Interviewer: The target is an RNA polymerase sigma-70 region 2 domain-containing protein from Roseburia, possibly just one domain of it.

Its sequence is: MDKHEFEQFVTEHGKDILRFCRMNAGSTERGNELYQDTMVKLLEKQKKLDAAQNIKSYAMQTAILLWKARKIRRRNRHF

The starting binder, a nanobody, is: EVQLVESGGGLVQAGGSLRLSCVASGITLSSVLMAWYRQPPGNERDWVATIVGSTTRYADSVKGRFTVSRDNAKNTLYLQMNSLEPEDTATYYCWDYTNGIWGQGTLVTVSS

Co-folded model of the target and the binder:
């Protein structure tokens, strides 16, 4: 996916992904941070992504995986 | 209506510093994911940095040299650029990642 396609993707779908992140994280603050890390992960993989793929679904799956990893790290730090 | 206005660009010698500003209206910057992007002459826009809340992320090419910050009282986003290199020459934009809104850009030229 080229940079223009990525920018269009964010413009078109960013609000939905943010809303999804906030719902999964259970708070606005944690959801905003999850959205940031989700979008940075997509930026890192941008050249490997195909604009014909369902990138919105990929973004939401990425958010779920990042959130699960944070929950595991949080549990391991709290006894 | 959401508007973003960048300023602070100019001509600077390599090794120099600049601070860019992005004044926002129609949104509260503390509640949204904001980014700095840059577009070198004749090229596509490149991601520079993001900020949400107190959490920041940087592209590898600027890490350690650039710092993003926000003044909530002035609803203004800043990009402090240190140790500038000619490769940093670009038009710099602030971008609202939530609403998909771009500012108009401010030109930074770094001479060798």
């Amino acid at each position: 996916m080229d940079k223009h396609e990525f920018e269009q993707f964010v413009t078109e779908h960013g609000k939905d992904i943010l809303r999804f992140c906030r719902m999964n994280a259970g708070s606005t603050e944690r959801g905003n941070e999850l959205y940031q890390d989700t979008m940075v992960k997509l930026l890192e993989k941008q050249k490997k992504l195909d604009a014909a793929q369902n990138i919105k679904s990929y973004a939401m799956q990425t958010a779920i995986l990042l959130w699960k990893a944070r929950k595991i790290r949080r549990r391991n730090r709290h006894f | 209506e959401v508007q973003l206005v960048e300023s602070g660009g100019g001509l600077v010698q390599a090794g120099g510093s600049l601070r860019l500003s992005c004044v926002a209206s129609g949104i509260t910057l503390s509640s949204v994911l904001m980014a700095w992007y840059r577009q070198p002459p004749g090229n596509e826009r490149d991601w520079v940095a993001t900020i949400v809340g107190s959490t920041t992320r940087y592209a590898d090419s600027v890490k350690g040299r650039f710092t993003v910050s926000r003044d909530n009282a002035k609803n203004t986003l800043y990009l402090q650029m240190n140790s500038l290199e000619p490769e940093d020459t670009a038009t710099y934009y602030c971008w609202d990642y939530t609403n998909g809104i771009w500012g108009q850009g401010t030109l930074v030229t770094v001479s060798s």

How does it sit?

Designer: Against the target's helices. Numbering each chain sequentially, the binder's CDR2 gathers around target Gln36 and Asp37, its CDR3 reaches Val10, Leu18 and Met39, and its framework Trp47 covers Val40 and Leu43. Every structure and outcome here is computed, not measured.

Interviewer: Explain what swapping the binder's serine 31 to alanine and tyrosine 97 to lysine does to binding.

Designer: It severely impairs predicted binding, leaving no reliable pose. Ser31 in CDR1 only grazes the target, while Tyr97 in CDR3 rests on target Val10 and Met39. A charge probably suits that greasy patch poorly, though neither swap is isolated.

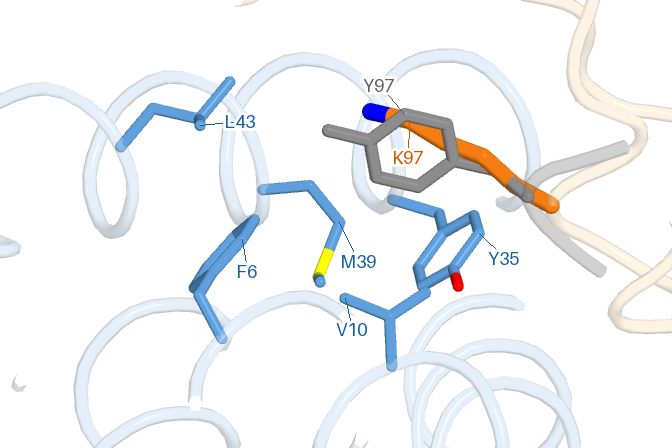
Tyrosine 97 to lysine, overlaid on the earlier pose near target Val10 and Met39, with the old side chain gray, the new orange and target residues blue. These views use one predicted model apiece and draw its polar contacts as dashes; a bond that most other predictions lack is treated as absent in the text.

Interviewer: Should I expect valine 52 to arginine, with arginine 57 to glutamate, to leave binding intact or change it?

Designer: Expect a change, much for the worse. This candidate has no dependable placement. In CDR2, Val52 lies against target Asn32 and Gln36, and Arg57 forms a salt bridge with target Asp37. Glutamate could turn that attraction into repulsion.

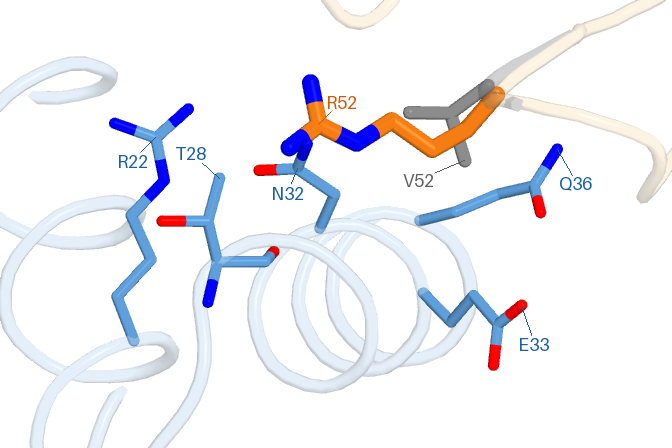
Valine 52 to arginine, overlaid on the earlier pose near target Asn32, Glu33 and Gln36.

Interviewer: Good or bad for binding: threonine 50 to isoleucine?

Designer: Very bad, by prediction, with no convincing pose. Thr50 in CDR2 hydrogen-bonds to target Gln36. Isoleucine is larger and has no hydroxyl, so it plausibly crowds a polar partner it cannot satisfy.

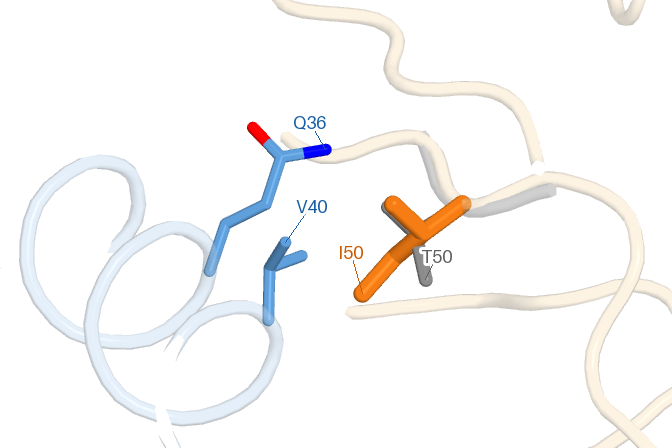
Threonine 50 to isoleucine, overlaid on the earlier pose near target Gln36 and Val40.

Interviewer: What do valine 52 to histidine and arginine 57 to asparagine do?

Designer: They sharply impair modelled binding, and the placement is uncertain. Short, neutral asparagine cannot reproduce the salt bridge to target Asp37, but histidine may share the blame.

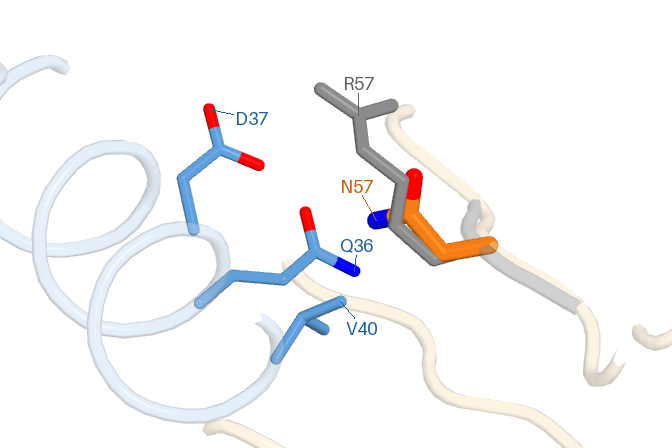
Arginine 57 to asparagine, overlaid on the earlier pose near target Gln36, Asp37 and Val40.

Interviewer: Would threonine 98 to leucine, with glycine 100 to asparagine, change binding?

Designer: Yes, for the worse, in the prediction. In CDR3, Thr98 touches target Leu18 and Gly100 skims target Thr11. With no trustworthy new pose, contacts cannot separate the swaps.

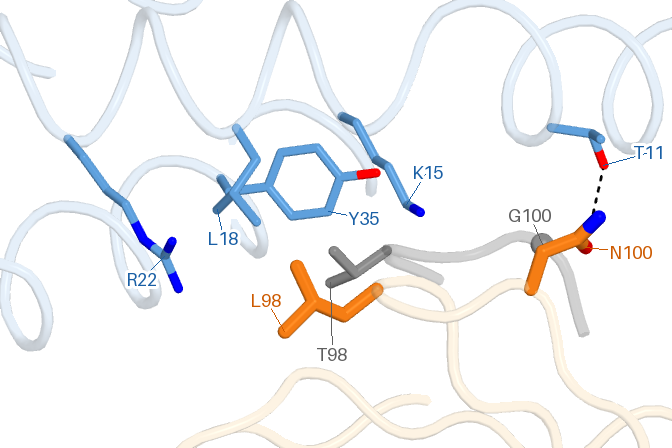
Threonine 98 to leucine and glycine 100 to asparagine, near target Thr11, Lys15 and Leu18.

Interviewer: Good or bad: glycine 100 to glutamine?

Designer: Very bad, as computed, and no pose is credible. Glycine hardly meets the target, so its value may lie in allowing a loop shape that residues with side chains resist.

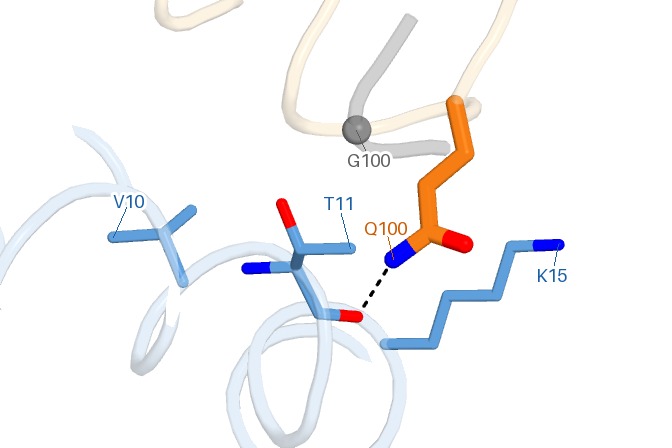
Glycine 100 to glutamine, near target Val10, Thr11 and Lys15.

Interviewer: Explain what tyrosine 97 to methionine does.

Designer: It greatly enhances predicted binding, and this candidate becomes the incumbent, the design to beat. Met97 keeps tyrosine's contacts with target Val10 and Met39 and its backbone hydrogen bond to Tyr35, and adds target Phe6. Binder Leu33 also gains target Met39. The patch seems to prefer a nonpolar side chain without tyrosine's hydroxyl.

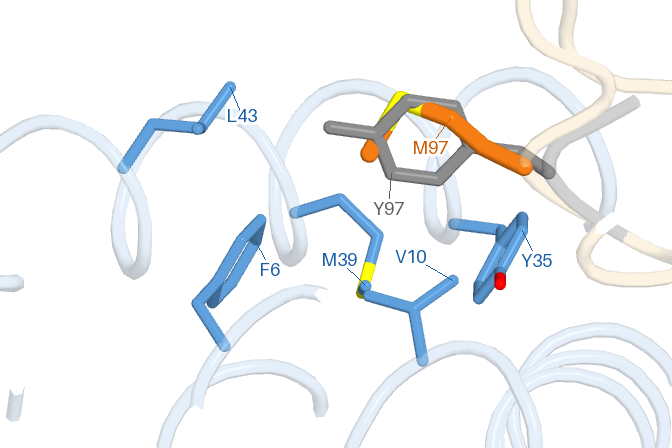
Tyrosine 97 to methionine, near target Phe6, Val10 and Met39.

Interviewer: Should I expect threonine 98 to leucine, on its own, to leave binding intact?

Designer: No, expect it to get much worse. In the incumbent, Thr98 only brushes the target, whereas leucine settles against target Lys15 and Leu18. That looks helpful, so the contacts don't explain the loss.

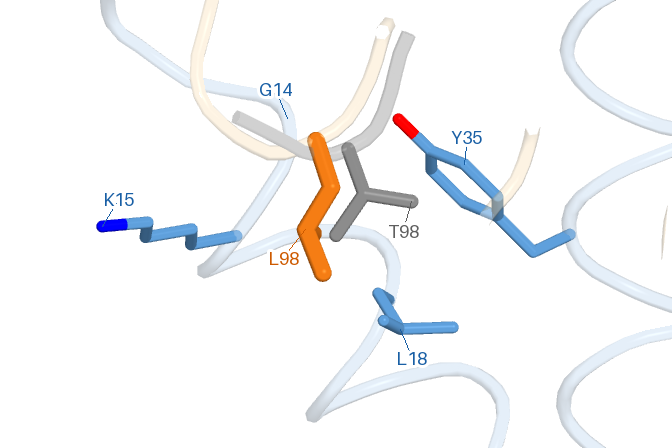
Threonine 98 to leucine, near target Lys15, Leu18 and Tyr35.

Interviewer: Good or bad: threonine 55 to leucine with tryptophan 95 to methionine?

Designer: Predicted to be very bad, with no reliable pose. Thr55 in CDR2 hydrogen-bonds to target Glu33, and Trp95 in CDR3 covers target Phe6, Glu7 and Val10. Either swap could be responsible.

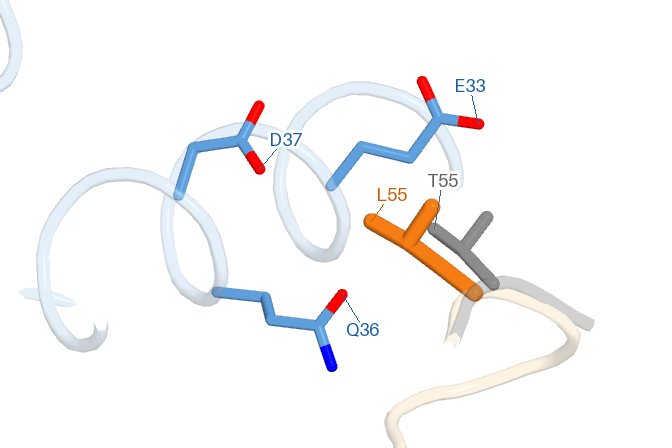
Threonine 55 to leucine, near target Glu33, Gln36 and Asp37.

Interviewer: What do threonine 55 to serine and methionine 97 to phenylalanine do?

Designer: They leave predicted binding about unchanged, so the incumbent stays. Serine keeps the hydrogen bond to target Glu33. Phenylalanine keeps methionine's contacts and reaches target Leu43, while binder Leu33 loses target Met39. Both swaps appear to preserve the chemistry that matters.

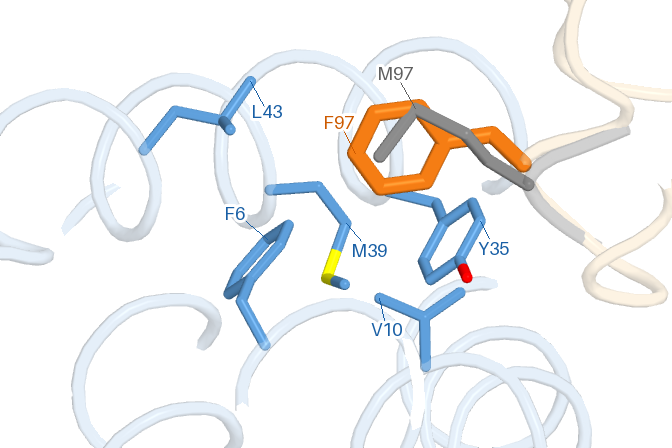
Methionine 97 to phenylalanine, near target Phe6, Met39 and Leu43.

Interviewer: Should I expect valine 52 to tryptophan, with threonine 98 to leucine, to change binding?

Designer: Yes, the prediction improves, and both swaps enter the incumbent. Where valine touches target Asn32 and Gln36, tryptophan spans Leu18, Asn32 and Tyr35. Leu98 now lies along target Gly14, Lys15, Leu18 and Tyr35. Since leucine alone hurts, tryptophan makes the difference here, perhaps by completing a shared hydrophobic cover over target Leu18 and Tyr35.

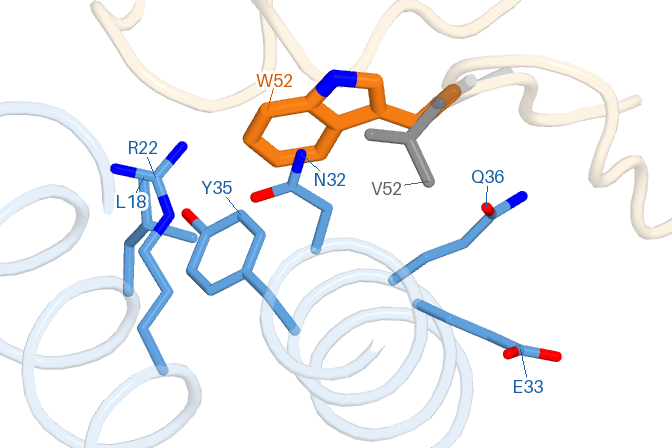
Valine 52 to tryptophan, near target Leu18, Asn32 and Tyr35.

Interviewer: Good or bad: tryptophan 52 to phenylalanine?

Designer: Neither, as modelled, and tryptophan stays. Phenylalanine covers the same target residues and also leans on Gln36, suggesting that either aromatic side chain can fill this space.

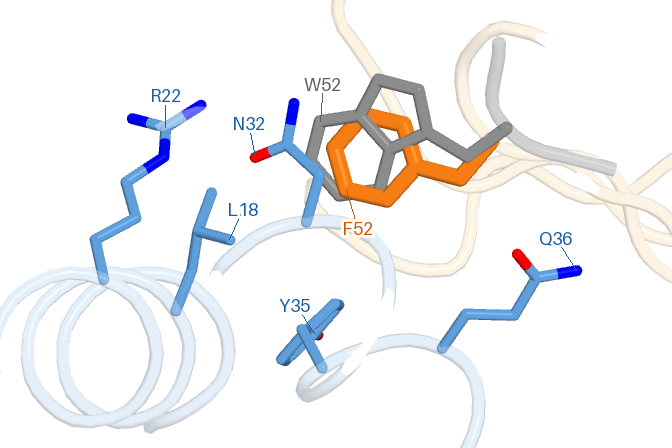
Tryptophan 52 to phenylalanine, near target Leu18, Tyr35 and Gln36.

Interviewer: Explain what leucine 33 to alanine and threonine 55 to isoleucine do.

Designer: They badly impair predicted binding. Leu33 in CDR1 touches target Tyr35, Gln36 and Met39, but alanine reaches only Tyr35. Ile55 shifts its packing from target Gln36 to acidic Glu33, and binder Thr50 loses a backbone hydrogen bond to Gln36. A cavity at 33 is a plausible cause, though unproven.

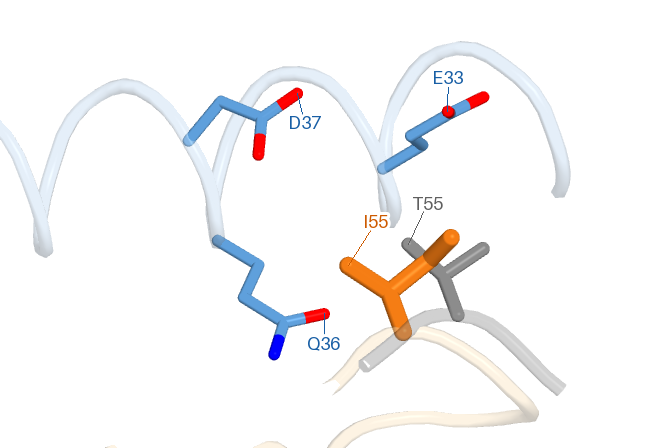
Threonine 55 to isoleucine, near target Glu33, Gln36 and Asp37.

Interviewer: Would tryptophan 95 to tyrosine leave binding intact or change it?

Designer: Change it for the better, by prediction, giving a new incumbent. Tryptophan presses on target Phe6, Glu7 and Val10, while tyrosine merely grazes the last two. Binder Arg57 also loses a salt bridge to target Glu33. The contacts don't account for this gain.

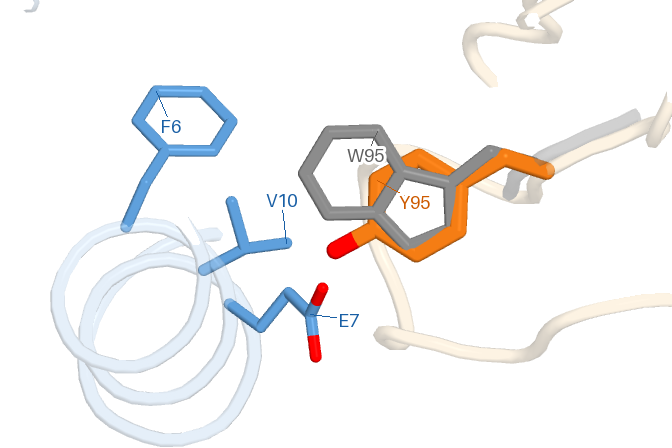
Tryptophan 95 to tyrosine, near target Phe6, Glu7 and Val10.

Interviewer: Good or bad: leucine 98 to arginine?

Designer: Very bad, in the model. Arginine keeps target Leu18 but gives up Gly14, Lys15 and Tyr35, and binder Met97 loses target Phe6. Poorer fit is the likely cause, perhaps worsened by a positive charge near target Lys15.

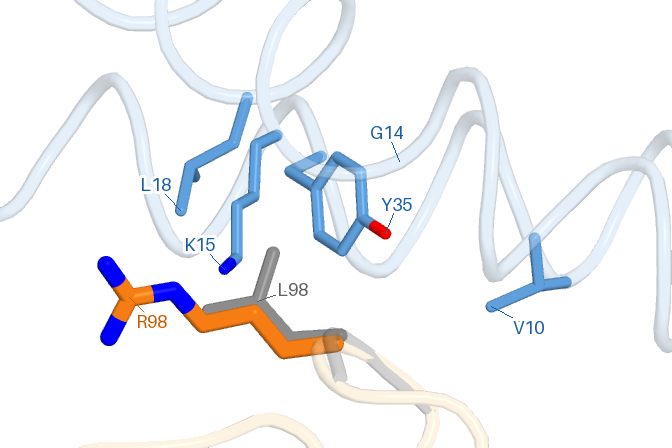
Leucine 98 to arginine, near target Lys15, Leu18 and Tyr35.

Interviewer: What do methionine 97 to valine and leucine 98 to isoleucine do?

Designer: They greatly weaken predicted binding. Valine keeps target Met39 but falls short of Phe6 and Leu43, and isoleucine loses target Gly14 and Lys15. Both remain hydrophobic, so reach and branching probably matter too.

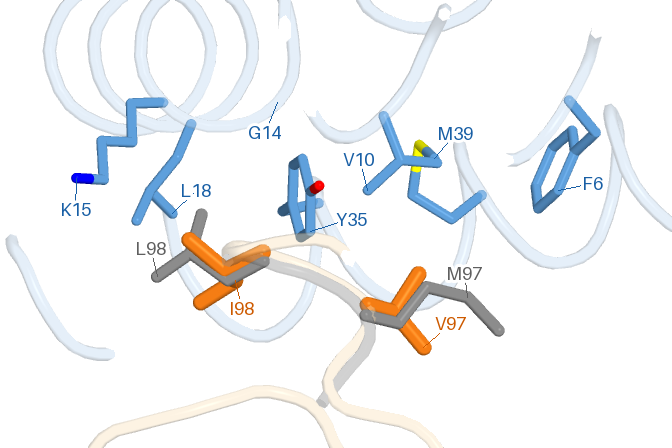
Methionine 97 to valine and leucine 98 to isoleucine, near target Phe6, Leu18 and Met39.

Interviewer: Should I expect leucine 98 to methionine to preserve binding?

Designer: No, expect a steep decline. Like arginine, methionine holds on to target Leu18 alone, and binder Met97 loses its backbone hydrogen bond to target Tyr35. Methionine is uncharged, which points to leucine's shape as what this spot needs.

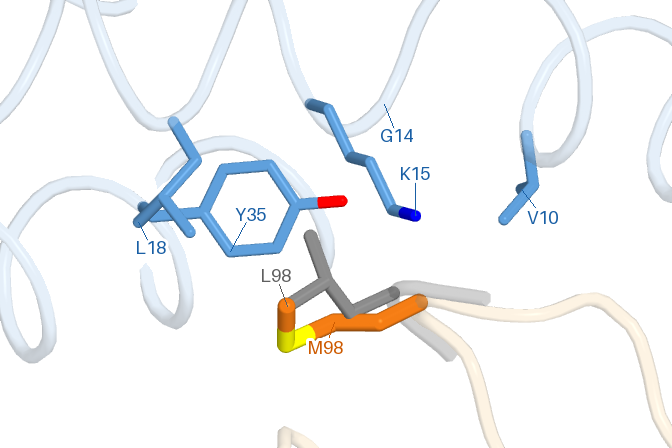
Leucine 98 to methionine, near target Gly14, Lys15 and Leu18.

Interviewer: Good or bad: threonine 55 to arginine with arginine 57 to lysine?

Designer: Neither, by prediction, so the incumbent holds. Lys57 keeps the salt bridge to target Asp37. Arg55 adds its own, but comes close to the target's positive Arg70, and those effects may cancel.

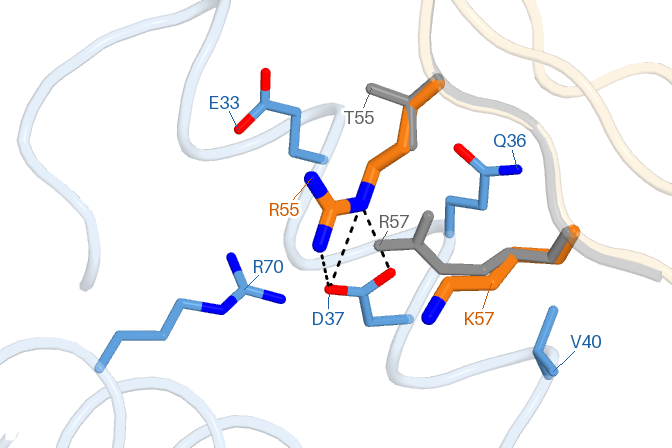
Threonine 55 to arginine and arginine 57 to lysine, near target Glu33, Asp37 and Arg70.

Interviewer: Explain what arginine 57 to lysine does alone.

Designer: It leaves predicted binding essentially unchanged, and arginine stays. Lysine likewise lies across target Gln36 and Val40 and pairs with Asp37. Either long, positive side chain appears to serve.

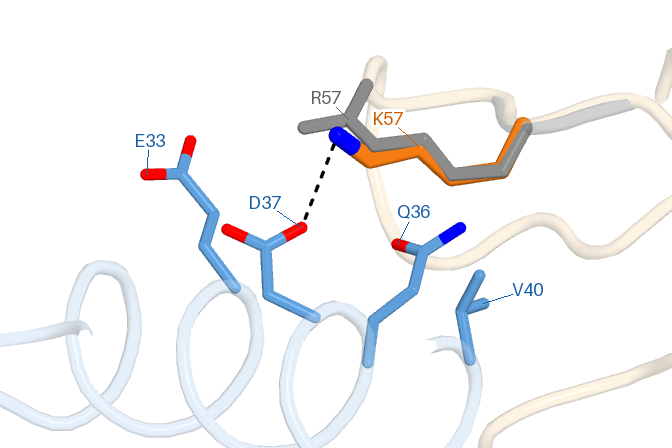
Arginine 57 to lysine, near target Gln36, Asp37 and Val40.

Interviewer: Which design is best overall?

Designer: The one carrying valine 52 to tryptophan, tryptophan 95 to tyrosine, tyrosine 97 to methionine and threonine 98 to leucine. It is predicted to bind far better than the start, with a confidently modelled interface.

Its sequence is: EVQLVESGGGLVQAGGSLRLSCVASGITLSSVLMAWYRQPPGNERDWVATIWGSTTRYADSVKGRFTVSRDNAKNTLYLQMNSLEPEDTATYYCYDMLNGIWGQGTLVTVSS

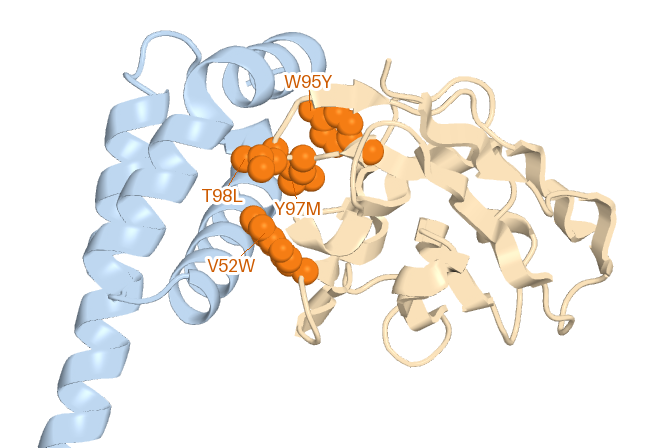
The whole final complex, with the target pale blue, the binder pale orange and side chains that differ from the start as orange spheres.

Interviewer: What does this target want from a binder?

Designer: The predictions favor well-fitted hydrophobic cover beside a polar anchor. Binder position 97 suits methionine, or probably phenylalanine, against target Phe6, Met39 and Leu43. An aromatic at 52 and leucine at 98 together cover target Leu18 and Tyr35, while binder Leu33 and Trp47 extend the packing. Tyrosine is preferred to tryptophan at 95.

For the anchor, they favor threonine at 50 for target Gln36 and arginine or lysine at 57 for target Asp37. Position 55 tolerates serine or arginine, at least in the pairs tried.

They argue against isoleucine at 50, replacing glycine at 100, and leucine at 98 without its aromatic partner, or substitutes for it once that partner is present. Less certainly, since these come from paired swaps, avoid a charged or short side chain at 97, shrinking 33, and removing the positive charge at 57.